# Nanobody variants against a bacterial putative pterin-4-alpha-carbinolamine dehydratase

The starting design was a nanobody (VHH) that sat against the strands and an adjoining loop of a putative pterin-4-alpha-carbinolamine dehydratase from bacteria. All structures, and each judgment that binding rose, fell or held, were computed rather than measured.

Target sequence: MPARDALTDKQIDAALPEGWRRIQAEIGNRISREFRFANFRTAMGFIVRVGFEAEAMDHHPELFNVYDRVAVALTTHDAGDRVTETDLELARRIDALAD

Starting nanobody: EVQLVESGGGLVQPGGSLRLSCAASGFTFSSNTMSWVRQAPGKGLEWIGKIDDGGTTKYNPSLKSLVTISRDNSKNTLYLQMNSLRAEDTATYYCARSNGLNLLIALILFDGRDQWGQGTTVTVSS

Numbering is sequential along each chain and follows no antibody scheme. Binder framework residues L45 and W47 formed backbone hydrogen bonds with the target strand carrying Q24, while K50 and K58 in CDR2 formed salt bridges with target E26. In CDR3, leucines and isoleucines between positions 104 and 109 covered a largely nonpolar surface that included target I23, A25, I27 and F64.

## Trial 1: L109→F and G112→D

The CDR3 mutations L109→F and G112→D were computed to be favorable. Leucine had touched only target F64, whereas phenylalanine also reached E34 and A71. D112, replacing a glycine with no steady contact, took over the salt bridge to target R69 from binder D111, which now paired with target R21. Broader packing or better charge pairing could explain the gain, and this variant became the incumbent, the running best.

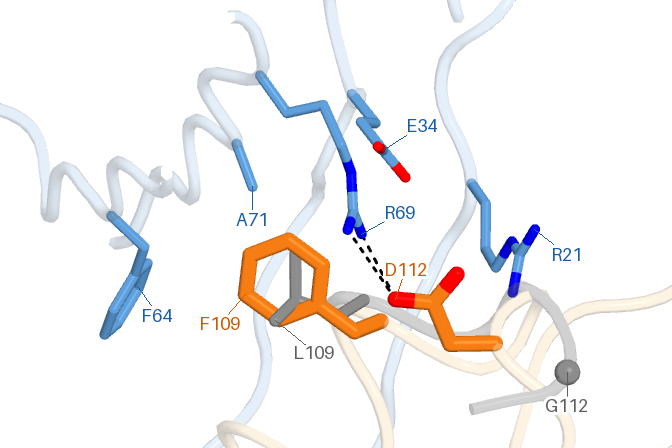
L109→F and G112→D, with old side chains in gray, new ones in orange, and target R21, E34, F64, R69 and A71 in blue. These views use one predicted model apiece and draw its polar contacts as dashes; the text counts only contacts that most of the models share.

## Trial 2: L104→Y and L107→F

With L104→Y and L107→F in CDR3, computed binding went up. Tyrosine kept the leucine's contacts with target I27 and R30, extended to A25, E62 and F64, and hydrogen-bonded to R30 and E62. A ring with a polar tip plausibly suited this mix of nonpolar and charged residues. F107 retained target I23 and added A25 and a backbone hydrogen bond to R21. Both mutations were carried forward, despite some lost contacts at binder L45 and I108.

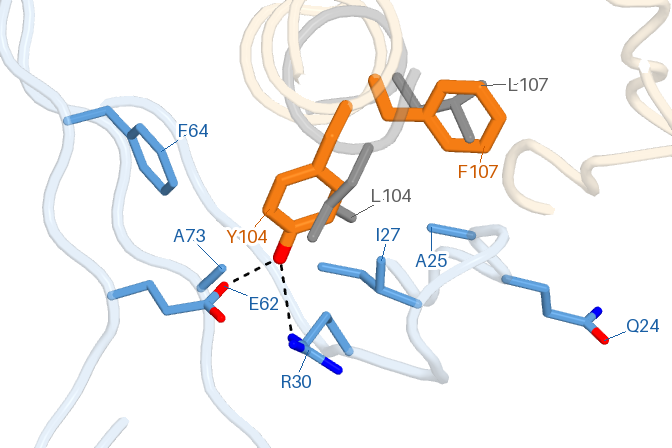
L104→Y and L107→F beside target A25, I27, R30, E62 and F64.

## Trial 3: Y104→I and I105→L

Computed binding went down sharply with Y104→I and I105→L. The variant could not be placed reliably on the target, so its contacts were unknown. Isoleucine could not have supplied the tyrosine's hydrogen bonds to target R30 and E62, and reshaping residue 105 may have disturbed its fit against target F64.

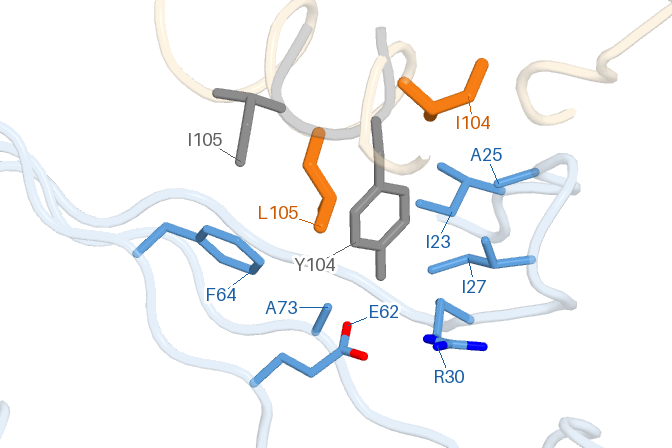
Y104→I and I105→L laid onto the incumbent's pose, near target I27, R30, E62 and F64.

## Trial 4: Y104→D and F109→H

The pair Y104→D and F109→H was computed to be strongly unfavorable, and no dependable pose emerged. Aspartate put a short acidic group where tyrosine had bonded to target E62, itself acidic. Histidine made the ring that had rested on target F64 and A71 more polar. Either could have caused the loss.

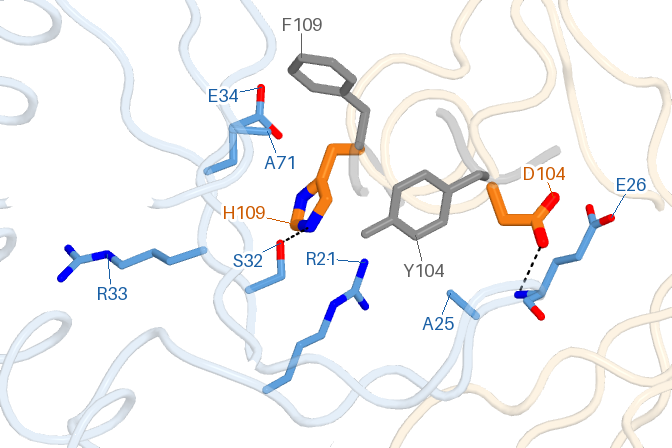
Y104→D and F109→H with target R21, A25, E26, E34 and A71.

## Trial 5: F107→S and I108→T

After F107→S and I108→T in CDR3, computed binding went far down, leaving the binding mode uncertain. In the incumbent, F107 covered target I23 and A25, and I108 lay against F64. Small hydroxyl-bearing side chains probably buried this nonpolar surface less well.

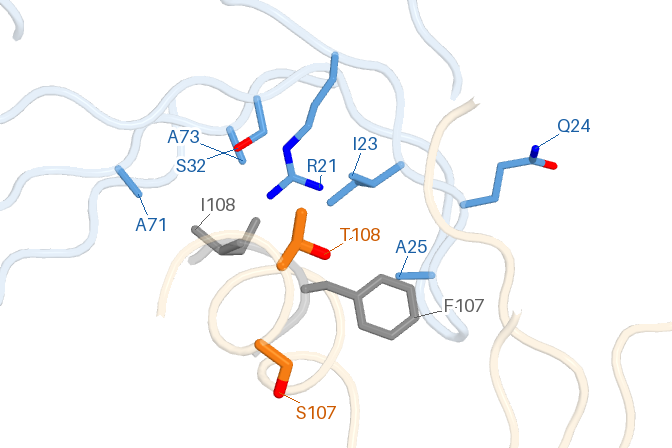
F107→S and I108→T superimposed on the incumbent's pose, near target R21, I23 and A25.

## Trial 6: F109→E and F110→W

Together, F109→E and F110→W were computed to be highly unfavorable. No trustworthy complex was obtained. Glutamate replaced a ring that had contacted target E34, F64, R69 and A71, so lost packing and repulsion from E34 were both plausible. The effect of enlarging binder residue 110, which had leaned on target R21, could not be separated.

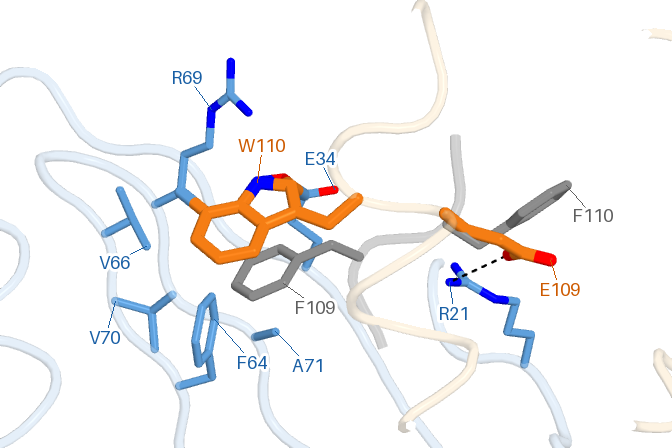
F109→E and F110→W among target R21, E34, F64 and R69.

## Trial 7: K50→N and F110→Q

Computed binding stayed about level with K50→N in CDR2 and F110→Q in CDR3. Asparagine replaced the lysine's packing and salt bridge at target E26 with a hydrogen bond, and glutamine rested on target R21 as phenylalanine had. Binder D111 gained a salt bridge to target R69 but came close to the like-charged E34. Neither the charge at 50 nor the ring at 110 appeared essential. The incumbent was retained.

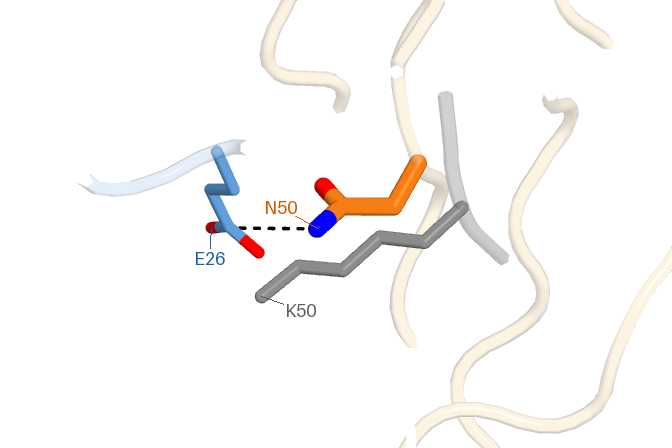
K50→N next to target E26.

## Trial 8: Y104→D and F109→W

Combining Y104→D with F109→W sent computed binding steeply down. Without a reliable pose, the cause could only be inferred. Aspartate again removed the ring and hydroxyl that had engaged target R30 and E62, which obscured how well tryptophan fitted the site by target F64 and A71.

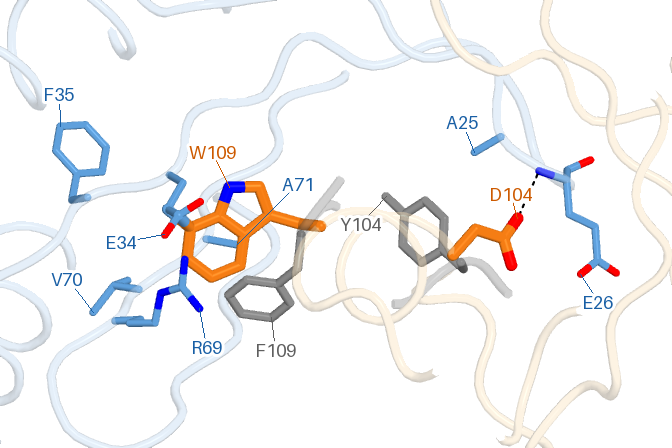
Y104→D and F109→W with target A25, E26, E34, R69 and A71.

## Trial 9: I108→L

The single mutation I108→L was computed to be favorable and joined the incumbent. Both residues contacted target F64. The backbone hydrogen bond from 108 to target R21 disappeared, and binder D111 approached the like-charged target E34, so the contacts did not explain the gain. Leucine branches farther from the backbone and may simply have fitted the loop better.

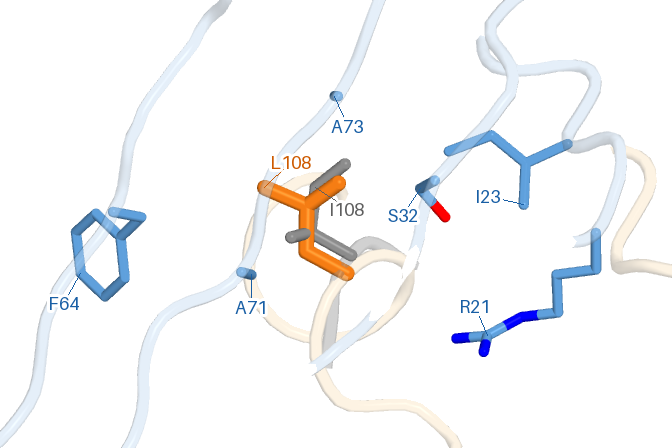
I108→L amid target R21, I23, F64, A71 and A73.

## Trial 10: K50→G

Computed binding went down greatly with K50→G, and the nanobody no longer had a well-defined placement. Glycine removed the CDR2 side chain that had packed and paired with target E26. Since asparagine had been tolerated in trial 7, the absence of any side chain or added backbone flexibility seemed a likelier cause than lost charge alone.

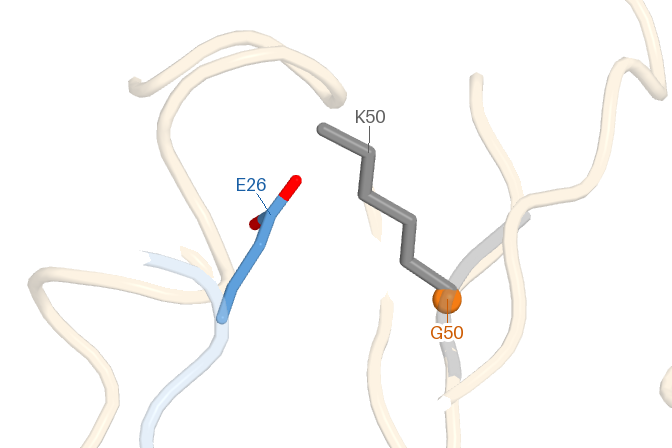
K50→G laid onto the incumbent's pose beside target E26.

## Trial 11: L108→V and F109→R

L108→V with F109→R was computed to be very unfavorable and gave no credible pose. Both original side chains had lain against target F64. Valine shortened one, while arginine brought a positive charge to a partly nonpolar site bordered by target R69. Either may have disrupted the packing.

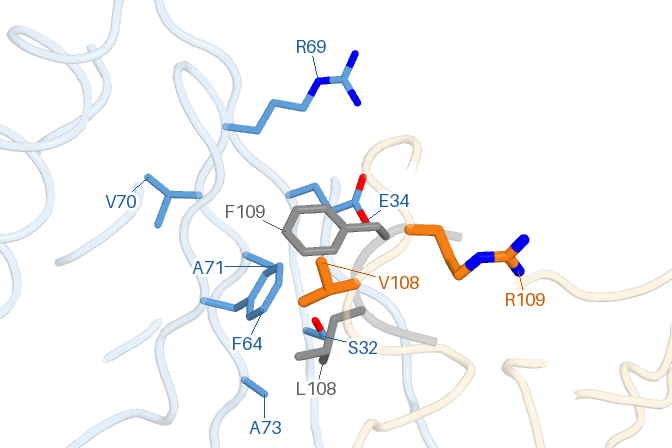
L108→V and F109→R near target E34, F64, R69 and A71.

## Trial 12: Y104→L

Restoring the starting residue through Y104→L drove computed binding far down. Leucine touched only target I27, giving up the packing on A25, R30 and E62 along with the hydrogen bonds. Binder F107 also lost its backbone bond to target R21. Contacts regained by binder L45 and F110 evidently did not compensate, and this single mutation showed that the tyrosine mattered on its own.

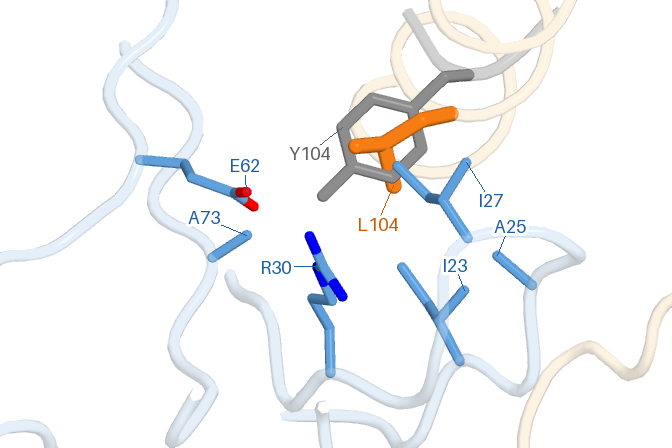
Y104→L facing target A25, I27, R30 and E62.

## Trial 13: F109→S and D111→W

The CDR3 mutations F109→S and D111→W were computed to be strongly unfavorable. Serine only grazed target E34 and lost F64, R69 and A71. W111 lay against target R69 in place of the aspartate's salt bridge to R21. Binder D112 lost its pairing with target R69, as did framework K43 with target D13. Both poorer packing and broken salt bridges probably contributed.

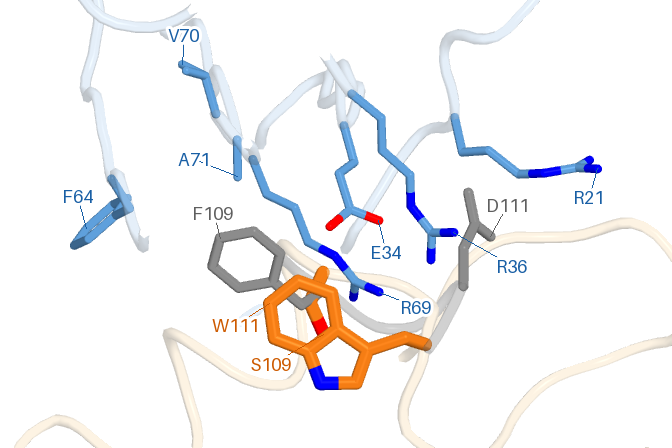
F109→S and D111→W with target R21, E34, F64 and R69.

## Trial 14: K58→A and L108→I

With K58→A and L108→I, computed binding went down by a large margin, and the pose was unresolved. Alanine could not keep the CDR2 salt bridge to target E26, while isoleucine reversed trial 9 at the contact with target F64. The two costs may have compounded.

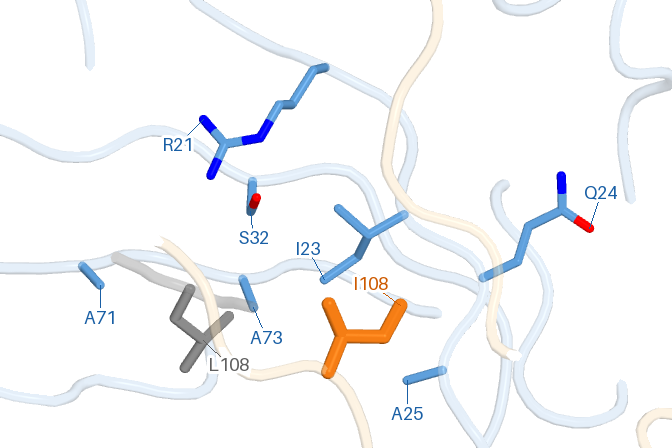
L108→I overlaid on the incumbent's pose, near target R21, I23, A71 and A73.

## Trial 15: Y104→F

Y104→F was computed to be unfavorable, though less so than leucine at this position. Phenylalanine preserved the packing on target A25, I27, R30 and E62 and also touched F64, but made no hydrogen bonds to R30 or E62. The order of tyrosine, phenylalanine and leucine suggested that the ring and the hydroxyl each contributed.

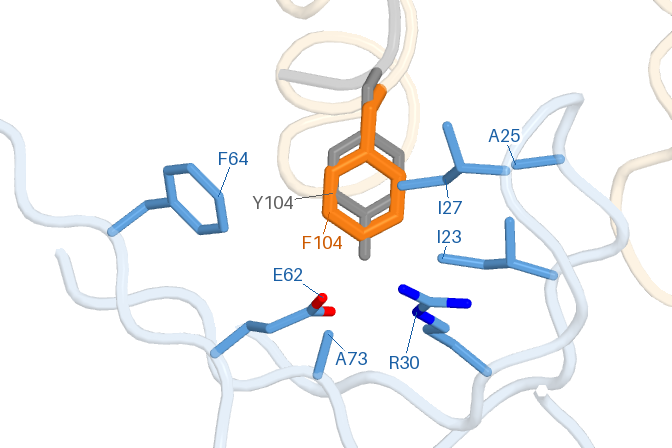
Y104→F against target A25, I27, R30, E62 and F64.

## Trial 16: L108→Y

Computed binding went down heavily with L108→Y, for which no convincing placement was found. Leucine had nestled against target F64, and that space may have been too tight or too nonpolar for tyrosine. The side chain favored at binder position 104 was thus poorly tolerated nearby in the same loop.

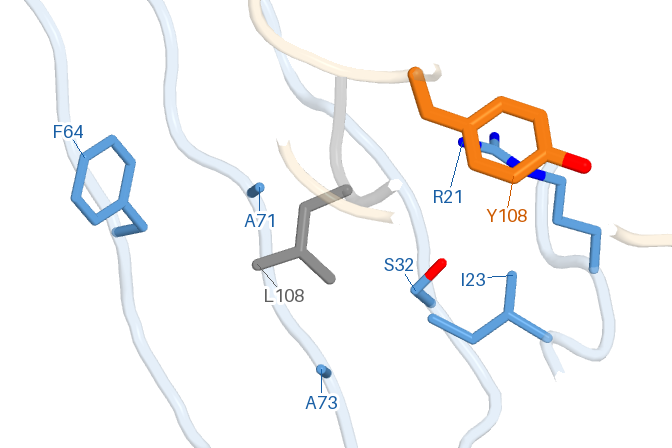
L108→Y laid onto the incumbent's pose among target I23, F64, A71 and A73.

## Trial 17: L108→I and F110→R

The combination of L108→I and F110→R was computed to be unfavorable. Isoleucine still contacted target F64. Where F110 had only brushed target R21, arginine packed against it and brought positive charges together. Repulsion may have played a part, but the preference for leucine seen in trial 9 could also account for the decline.

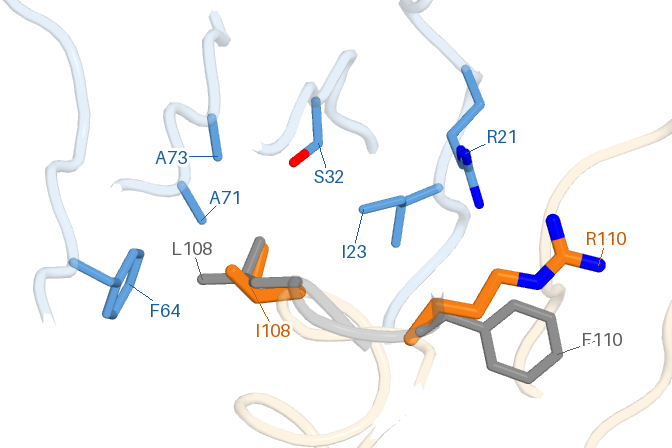
L108→I and F110→R beside target R21, I23 and F64.

## Trial 18: F109→K

On its own, F109→K took computed binding far down. Lysine made only marginal contact with target E34, despite their opposite charges, and lost the ring's packing on F64, R69 and A71. The site appeared to reward a broad nonpolar face more than a charged partner for E34.

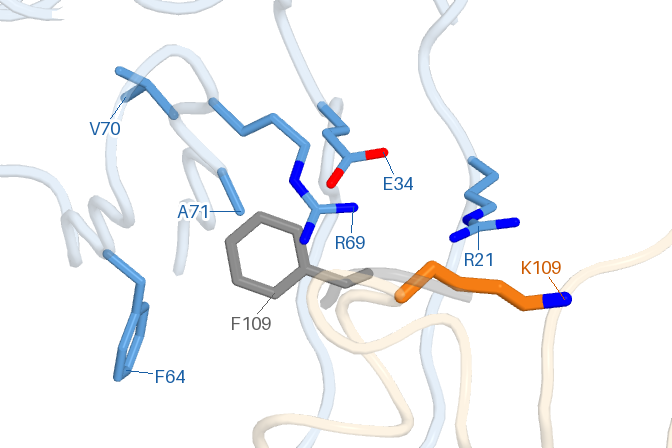
F109→K near target E34, F64, R69 and A71.

## Trial 19: K58→S and F109→W

Computed binding went down with K58→S and F109→W. Serine gave up the salt bridge to target E26 and found no lasting contact. Tryptophan kept all of the phenylalanine's partners and added target V70. The site seemed able to hold a larger ring, but whether the cost came from that bulk or the missing lysine remained open.

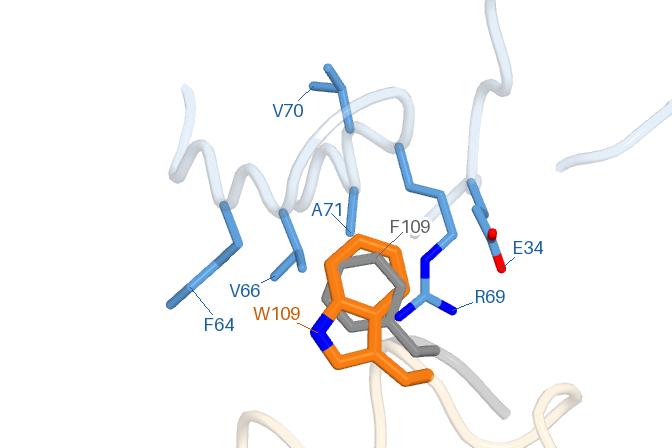
F109→W with target E34, F64, R69, V70 and A71.

## The best design and what the target favors

The best design was the variant from trial 9, carrying L104→Y, L107→F, I108→L, L109→F and G112→D. Its computed binding was far above that of the start, and its interface was predicted with moderate confidence.

Final nanobody: EVQLVESGGGLVQPGGSLRLSCAASGFTFSSNTMSWVRQAPGKGLEWIGKIDDGGTTKYNPSLKSLVTISRDNSKNTLYLQMNSLRAEDTATYYCARSNGLNLYIAFLFFDDRDQWGQGTTVTVSS

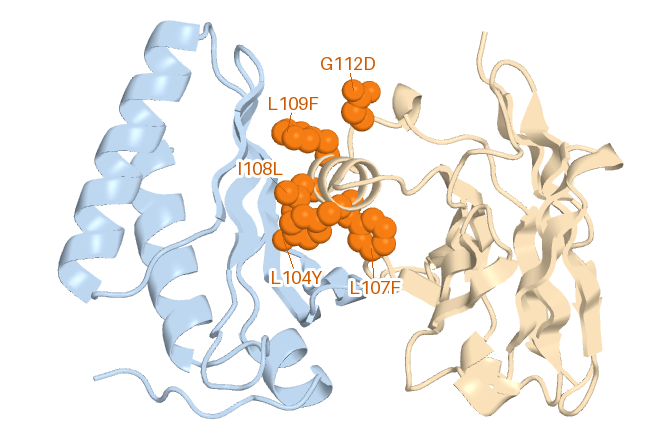
The whole final complex, with the target in pale blue, the binder in pale orange and the side chains that differ from the start as orange spheres.

The predictions favored a CDR3 that covered the target's strands with well-fitting hydrophobic side chains, and single mutations gave the clearest evidence at binder positions 104, 108 and 109. Position 104 did best with tyrosine, whose ring packed over target A25 and I27 while it hydrogen-bonded to R30 and E62. Position 108 preferred leucine against target F64, and 109 preferred phenylalanine across F64, A71 and their charged neighbors. Binder F107 on target I23 and A25, and binder D112 opposite target R69, belonged to favorable pairs but were never tested alone.

Outside CDR3, the favored design kept backbone bonds from binder L45 and W47 to target Q24, with lysines at 50 and 58 serving target E26. Asparagine at 50 and glutamine at 110 were tolerated together. The predictions argued against glycine at 50, loss of the ring or hydroxyl at 104, beta-branched residues or tyrosine at 108, and small or charged residues at 109. Less certainly, they also disfavored shortening the side chains at 58 and 107.